# Varying an antibody Fv against an OmpR/PhoB-type domain

The surface covered by this antibody Fv was a patch of β-strands and loops on an OmpR/PhoB-type domain-containing protein from Enterobacterales. It included a valine, a histidine and a run of three glutamates.

Target sequence: MKFSGVTVDLAARVIHRGEEEVHLTPIEFRLLAVLLNNAGKVLTQRQLLNQVWGPNAVEHSHYLRIYMGHLRQKLEQDPARPRHFITETGIGYRFML

Starting Fv: VH: QVQLQESGPGLVKPSETLSLTCTVSGFLSRRNLLHWVRQAPGKGLEWLGVIRLRRPPSYNTPFTSRLTISVDTSKNQFSLKLSSVTAADTAVYYCARPDGKGNKHWGQGTLVTVSS VL: EIVLTQSPDFQSVTPKEKVTITCRASQSVDTFLHWYQQKPDQSPKLLIKHASKLASGIPSRFSGSGSGTDFTLTINSLEAEDAATYYCQQVYSDPKTFGQGTKLEIK

Structure prediction before any mutation:
Amino acid sequence: MKFSGVTVDLAARVIHRGEEEVHLTPIEFRLLAVLLNNAGKVLTQRQLLNQVWGPNAVEHSHYLRIYMGHLRQKLEQDPARPRHFITETGIGYRFML
Amino acid sequence: QVQLQESGPGLVKPSETLSLTCTVSGFLSRRNLLHWVRQAPGKGLEWLGVIRLRRPPSYNTPFTSRLTISVDTSKNQFSLKLSSVTAADTAVYYCARPDGKGNKHWGQGTLVTVSS
Amino acid sequence: EIVLTQSPDFQSVTPKEKVTITCRASQSVDTFLHWYQQKPDQSPKLLIKHASKLASGIPSRFSGSGSGTDFTLTINSLEAEDAATYYCQQVYSDPKTFGQGTKLEIK
Repeated sequence: MKFSGVTVDLAARVIHRGEEEVHLTPIEFRLLAVLLNNAGKVLTQRQLLNQVWGPNAVEHSHYLRIYMGHLRQKLEQDPARPRHFITETGIGYRFML
Repeated sequence: QVQLQESGPGLVKPSETLSLTCTVSGFLSRRNLLHWVRQAPGKGLEWLGVIRLRRPPSYNTPFTSRLTISVDTSKNQFSLKLSSVTAADTAVYYCARPDGKGNKHWGQGTLVTVSS
Repeated sequence: EIVLTQSPDFQSVTPKEKVTITCRASQSVDTFLHWYQQKPDQSPKLLIKHASKLASGIPSRFSGSGSGTDFTLTINSLEAEDAATYYCQQVYSDPKTFGQGTKLEIK
């Protein structure tokens, strides 16, 4: 998977941005994988929380906001104006190529 | 702090294999990322390839059949082999790596001359 | 492969003048474009990373701009020590190609 100079090999768990390797924590990587495997689709906050943290965490939307911020900081060219990790207000998030 | 040093023979005969090493000294993280670049006398910079953590090497298109880049992590030593050399392979060979903090470290370069 | 074409190939310049060097990519590299300075018998030195970010220890008279396919390196008040060859490099995708170089000399 490749977008805006970022290369993701999900099987190898290796991510590059330009000529630099990007380190993701296990949670960050799991969130990224869920988004990439559903590219173009809006995933609700509940869906993302369940798939990344499990069913007991589905009411803790603050985890999701924090970790989406982490992905934007590490992978977006301008984290304040994301091109790929899109908030769908009132619903959840979407990854766009 | 981190230093890169290229080494190898200064002279290689045509049709033989050019073999170079790049030794990284100072504190070396678990990252095994290194680029090779060359520059023929009086010419521009030419990117040869890169080796990355847990990925196969990536080579510039003209070199895919002749170039091998590898690493010996126990020695912090990176290797380049270029087979079937000609006079066109005469160049200064550099190793280089980004430091993750927005800078890039280059070795001093080593001249390899291909001549009979 | 992404080809980078620099302009001009050579320029003779007067100290304290503004110098502009361009780099054009054959396809978009976003902002993944670096600029290097190389003096004779020296290794290249990173000046500008990611199109516009000044590398550590580089004088502020150097600046970079651009995104996509068109990039510019500017030296706002040329000093004699700036006589060198300048290269752009795209770091968007492998192979991480260089431009052909621009040689600056002092009149």

All structures and binding effects described here were computed, and however reasonable they seem, none was measured. Binder residues carry the prefix VH or VL, and target residues have none. Numbering is sequential along each chain and follows no antibody scheme. Each mutant was made from, and compared with, the parent sequence, meaning the best design up to that point.

1. VL F32→N, in CDR-L1, was predicted to diminish binding. The phenylalanine had rested against G5, R17 and G18, and the mutant could not be placed reliably on the target. A small polar amide probably made a poor substitute for that nonpolar surface.

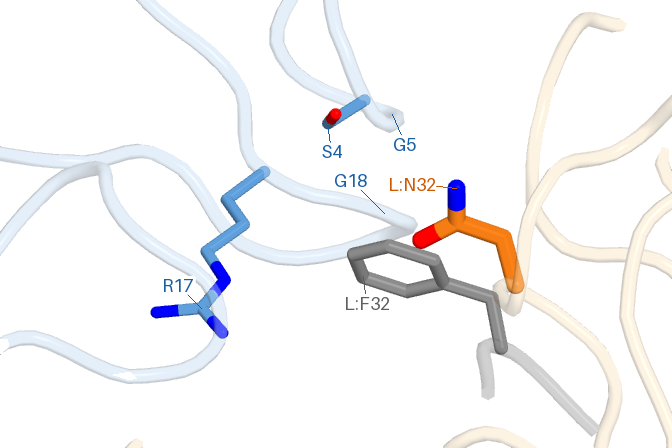
VL F32→N is shown near S4, G5, R17 and G18, with the old side chain gray, the new one orange and target residues blue. Each close-up shows one of several predicted models, with close polar atoms joined by dashes; the discussion ignores those that don't recur across predictions.

2. VH P98→D with VH K104→R, both in CDR-H3, gave a poorer predicted binder. The proline had lain against E19 and E20, while the lysine formed a salt bridge with E19. No dependable pose emerged. An aspartate beside two glutamates may have been repelled, but the effects of the two replacements could not be separated.

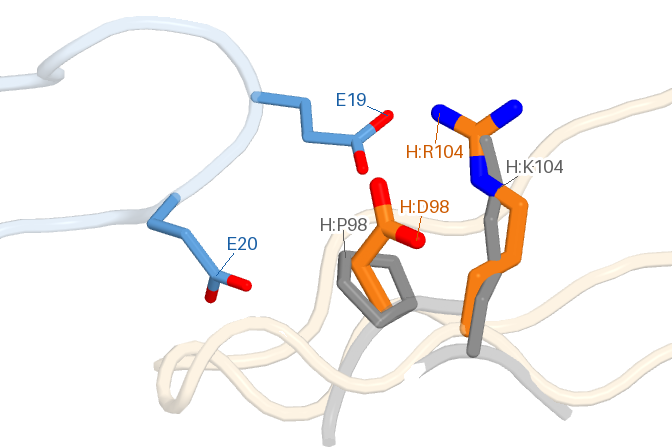
VH P98→D and VH K104→R are laid onto the earlier pose beside E19 and E20.

3. VH R52→L, in CDR-H2, was predicted to be neutral. The arginine had touched H16, whereas the leucine met V14 in a shifted pose. New contacts, including a hydrogen bond from VH H35 to E19, may have offset those lost by VH R54 and VL T31. The parent sequence was kept.

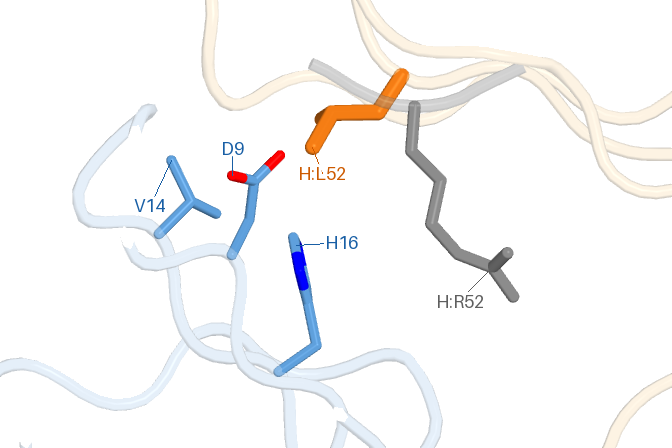
VH R52→L is shown near D9, V14 and H16, with the old binder laid onto the new pose.

4. With VH R55→K in CDR-H2 and VH K104→A, predicted affinity fell. The arginine had only grazed T7, D9 and H16, but the original lysine had paired with E19. Losing that charge pair seemed the likelier cause, although the mutant gave no trustworthy pose to inspect.

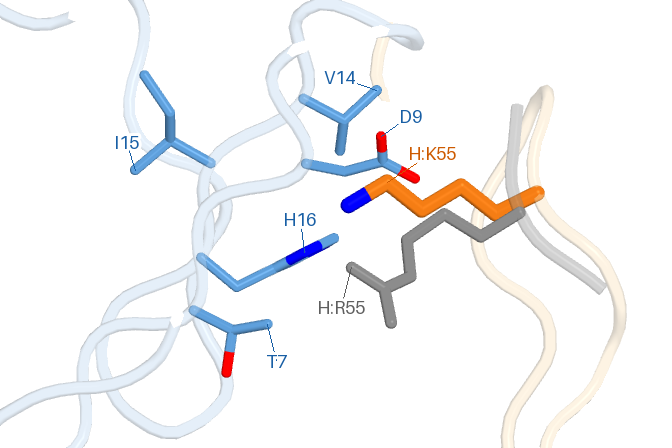
VH R55→K is laid onto the earlier pose near T7, D9, V14, I15 and H16.

5. VH R52→S with VH R54→W left predicted affinity about level. The serine gave up the contact with H16, while the broad tryptophan covered D9, A12 and V14, where arginine had met only V14. The pose shifted, and gains and losses apparently cancelled. Neither replacement was retained.

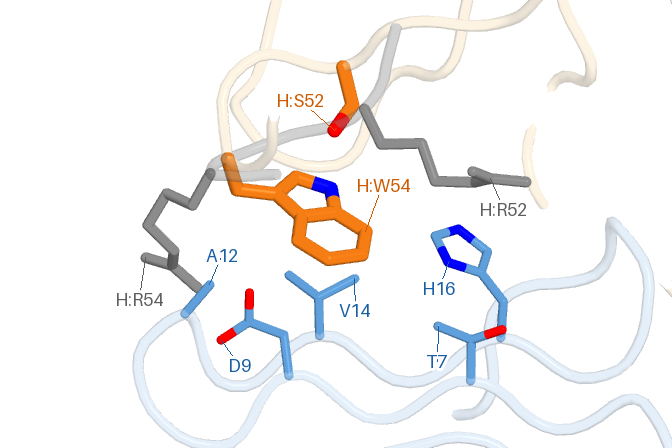
VH R54→W and VH R52→S appear with T7, D9, A12, V14 and H16, the old binder overlaid on the new pose.

6. VH R52→Y was predicted to be harmless, though no improvement. Tyrosine lay against H16 as arginine had, suggesting that either flat group could serve beside the histidine ring. The starting Fv remained the parent sequence.

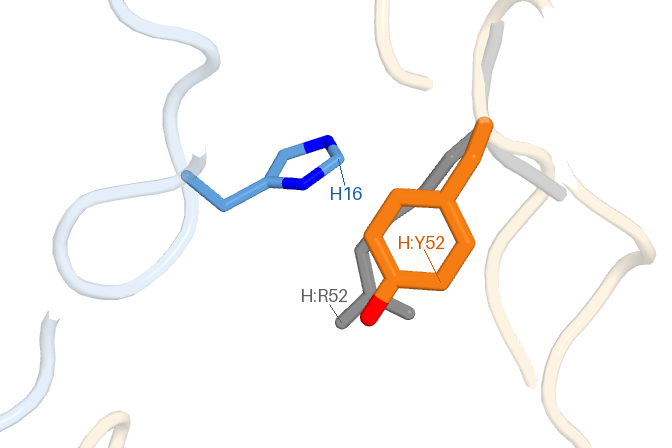
VH R52→Y is shown beside H16.

7. VH L33→Y in CDR-H1, together with VH R52→L, was predicted to boost binding. VH L33 had only skimmed H16 and E19, but the tyrosine settled against H16 while VH L52 met V14. As the pose shifted, VH R31 reached V14 and hydrogen-bonded to the R13 backbone, and VH R55 met D9, although VH R54 and VL T31 lost contacts. Since VH R52→L alone had been neutral, the gain pointed to the tyrosine, at least in this pairing. This mutant became the parent sequence.

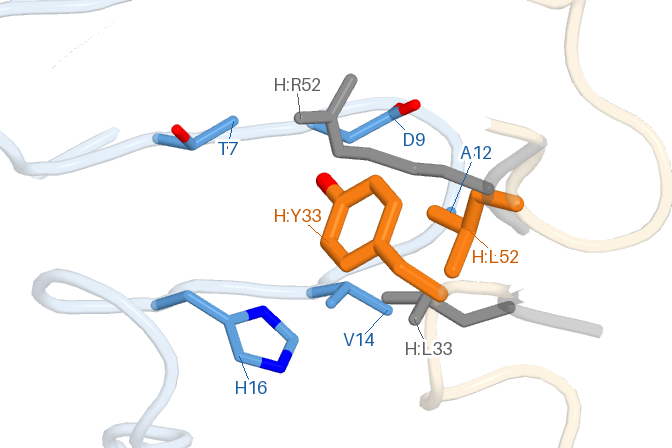
VH R52→L and VH L33→Y appear with T7, D9, A12, V14 and H16, the old binder overlaid on the new pose.

8. VH Y33→G with VL Y92→I, in CDR-L3, was predicted to be neutral. Glycine left H16, and isoleucine merely brushed G5 where tyrosine had covered S4 and G5. Other contacts rearranged, with new hydrogen bonds from the VH R31 backbone to H16 and from VH N32 to the E21 backbone. These may have compensated, so neither ring appeared indispensable. The pair was not adopted.

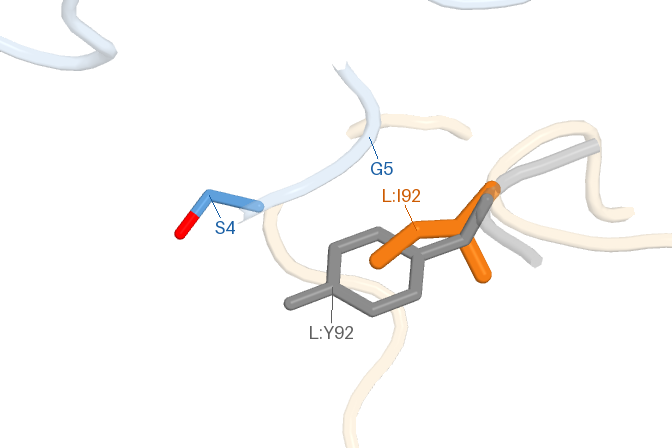
VL Y92→I is shown beside S4 and G5.

9. VH K104→Y with VL Y92→Q was predicted to be strongly deleterious. The old residues had supplied the salt bridge to E19 and the cover over S4 and G5, and the mutant had no credible pose. Because VL Y92 had just tolerated a replacement, suspicion fell on the lost positive charge, though glutamine could also have contributed.

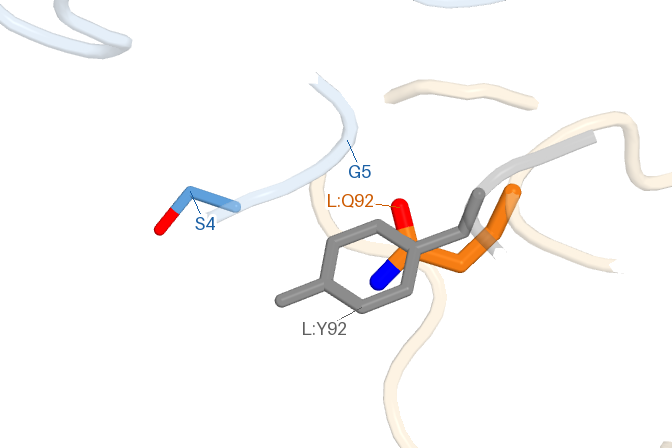
VL Y92→Q is shown beside S4 and G5.

10. VH R31→L and VH H35→G, both in CDR-H1, made a poorer predicted binder. The arginine had engaged the R13 backbone and V14 and formed a salt bridge with E21, while the histidine lightly touched E19. Neither new residue held a steady contact. The pose moved, and the backbone hydrogen bond between VH G100 and E21 also disappeared. These losses probably outweighed the packing gained elsewhere.

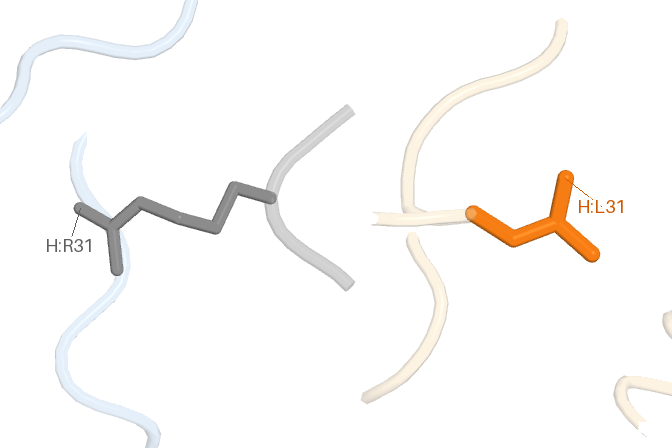
VH R31→L is shown with the old binder laid onto the new pose and no target residue close enough to draw.

11. With VH P98→V and VL F32→L, predicted affinity rose sharply. Valine still lay against E19, and leucine against G5, R17 and G18, so their own contacts did not explain the size of the gain. Elsewhere, VH Y33 reached E19, VH H35 hydrogen-bonded to it, and the VH R31 backbone bonded to H16, while a few contacts were lost. Reshaping two nonpolar side chains may have let the loops seat better. Both replacements were carried forward, with neither credited alone.

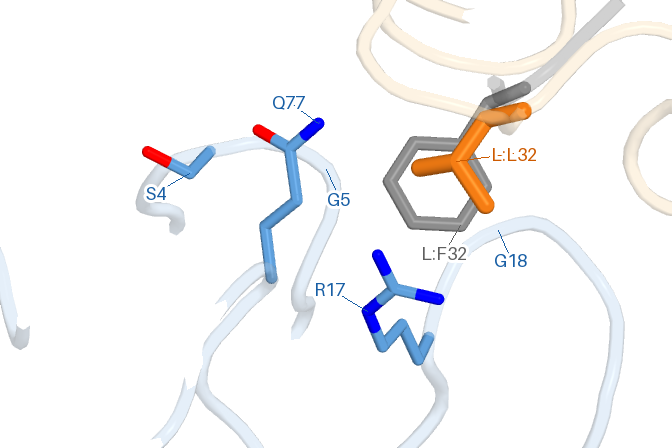
VL F32→L is shown among S4, G5, R17, G18 and Q77.

12. VL T31→D, in CDR-L1, was predicted to be beneficial. Threonine had scarcely reached R17, whereas aspartate formed a salt bridge with it. That charge pair, perhaps aided by renewed packing of VH R55 against D9, apparently outweighed a lost salt bridge between VL K53 and E20. The replacement joined the parent sequence.

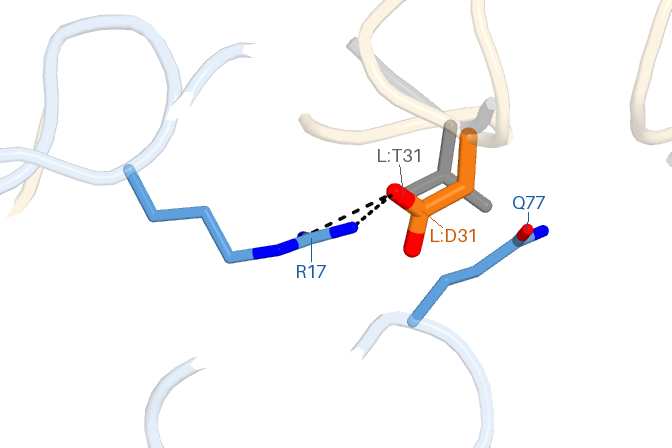
VL T31→D is shown with R17 and Q77.

13. VH R55→K, this time alone, was predicted to be harmless. Lysine kept the salt bridge to D9 without arginine's additional packing, suggesting that either cation sufficed. Although the background differed, this also supported blaming VH K104→A for mutant 4. The arginine stayed.

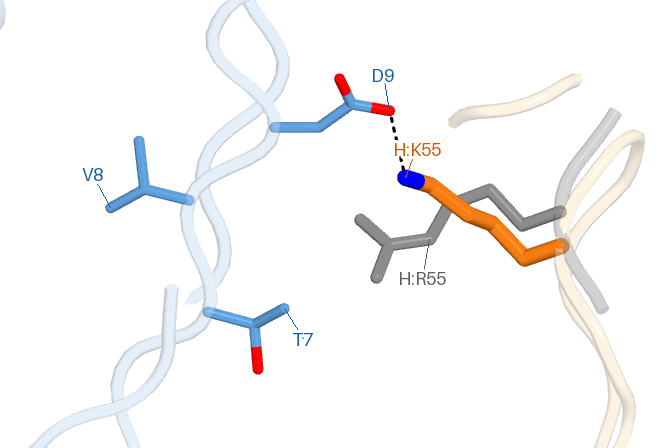
VH R55→K is shown beside T7, V8 and D9.

14. VL V91→L with VL K96→H, both in CDR-L3, was predicted to be harmful. Both original residues had pressed against E19. Leucine still did, but histidine hardly reached it, and VL Y92 lost contact with G5. A shorter, mostly uncharged histidine may have suited the glutamate less well, or the larger leucine may have displaced the loop.

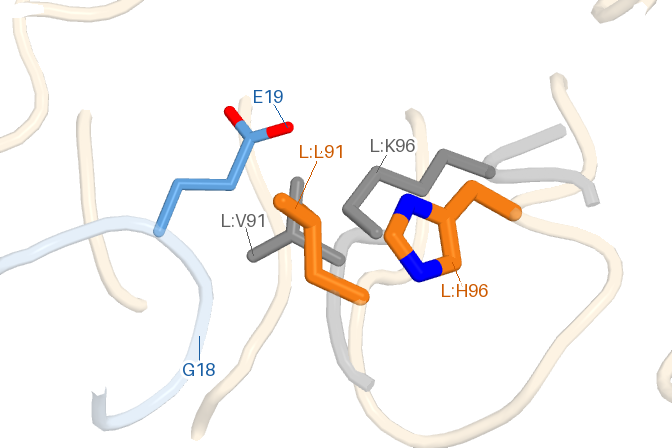
VL V91→L and VL K96→H are shown with G18 and E19.

15. VH Y33→S with VL K96→Y gave a far poorer predicted binder. Serine traded packing against H16 and E19 for a hydrogen bond to the E19 backbone. The new tyrosine touched E19, as lysine had, and bonded to the G18 backbone. However, VH R31 lost its hold on V14 and H16, and VH H35 its bond to E19. Since removing the VH Y33 ring had been tolerated in mutant 8, replacing the lysine was a plausible cause, but an unproven one.

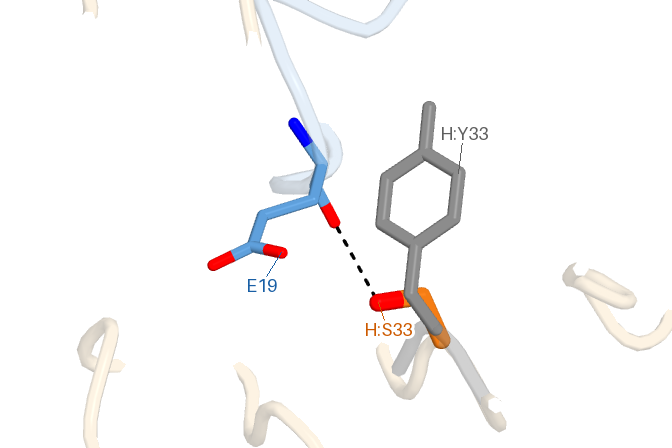
VH Y33→S is shown beside E19, with the old binder laid onto the new pose.

16. VH N32→H, in CDR-H1, left predicted affinity essentially unchanged. Neither side chain made a lasting contact with the target, and the loss of VH R55 packing against D9 seemed to matter little. The parent sequence was kept.

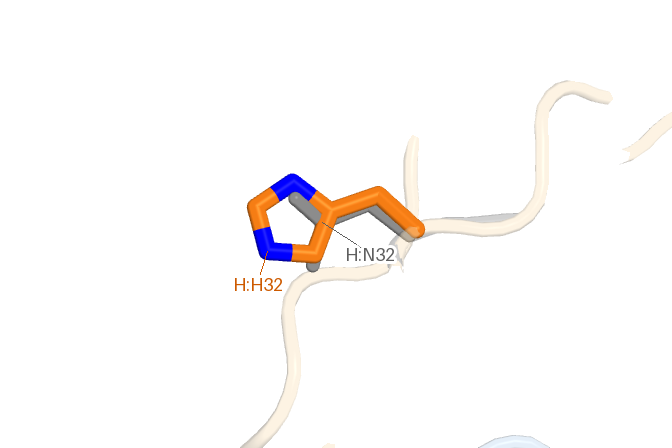
VH N32→H is shown with no target residue near enough to draw.

The best design overall was mutant 12, a far better predicted binder than the starting Fv, with a confidently modelled interface. It carried VH L33→Y, VH R52→L, VH P98→V, VL T31→D and VL F32→L.

Final Fv: VH: QVQLQESGPGLVKPSETLSLTCTVSGFLSRRNYLHWVRQAPGKGLEWLGVILLRRPPSYNTPFTSRLTISVDTSKNQFSLKLSSVTAADTAVYYCARVDGKGNKHWGQGTLVTVSS VL: EIVLTQSPDFQSVTPKEKVTITCRASQSVDDLLHWYQQKPDQSPKLLIKHASKLASGIPSRFSGSGSGTDFTLTINSLEAEDAATYYCQQVYSDPKTFGQGTKLEIK

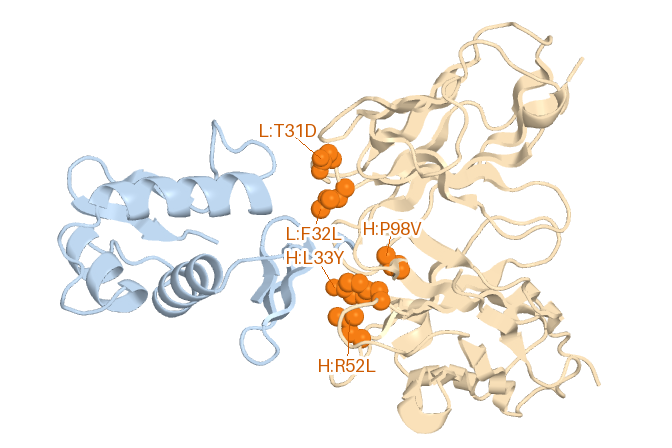
The whole final complex is shown with the target pale blue, the binder pale orange and side chains that differ from the start as orange spheres.

The predictions favored a binder that surrounded E19, with a salt bridge from VH K104, a hydrogen bond from VH H35, and packing from VH Y33, VH V98, VL V91 and VL K96. Around this center they favored complementary charges: VH R31 for E21, arginine or lysine at VH position 55 for D9, VL D31 for R17 and VL D30 for R83. Nonpolar surface suited VL position 32, where leucine covered G5, R17 and G18. VH Y33 and VH L52 covered H16, although VH position 52 accepted varied side chains.

The changes to avoid were a small polar residue at VL position 32 and, judging only from paired replacements, an acid at VH position 98, the loss of VH K104 or VL K96, and the joint removal of VH R31 and VH H35. New hydrogen bonds did not ensure higher predicted affinity when established contacts were lost along the way.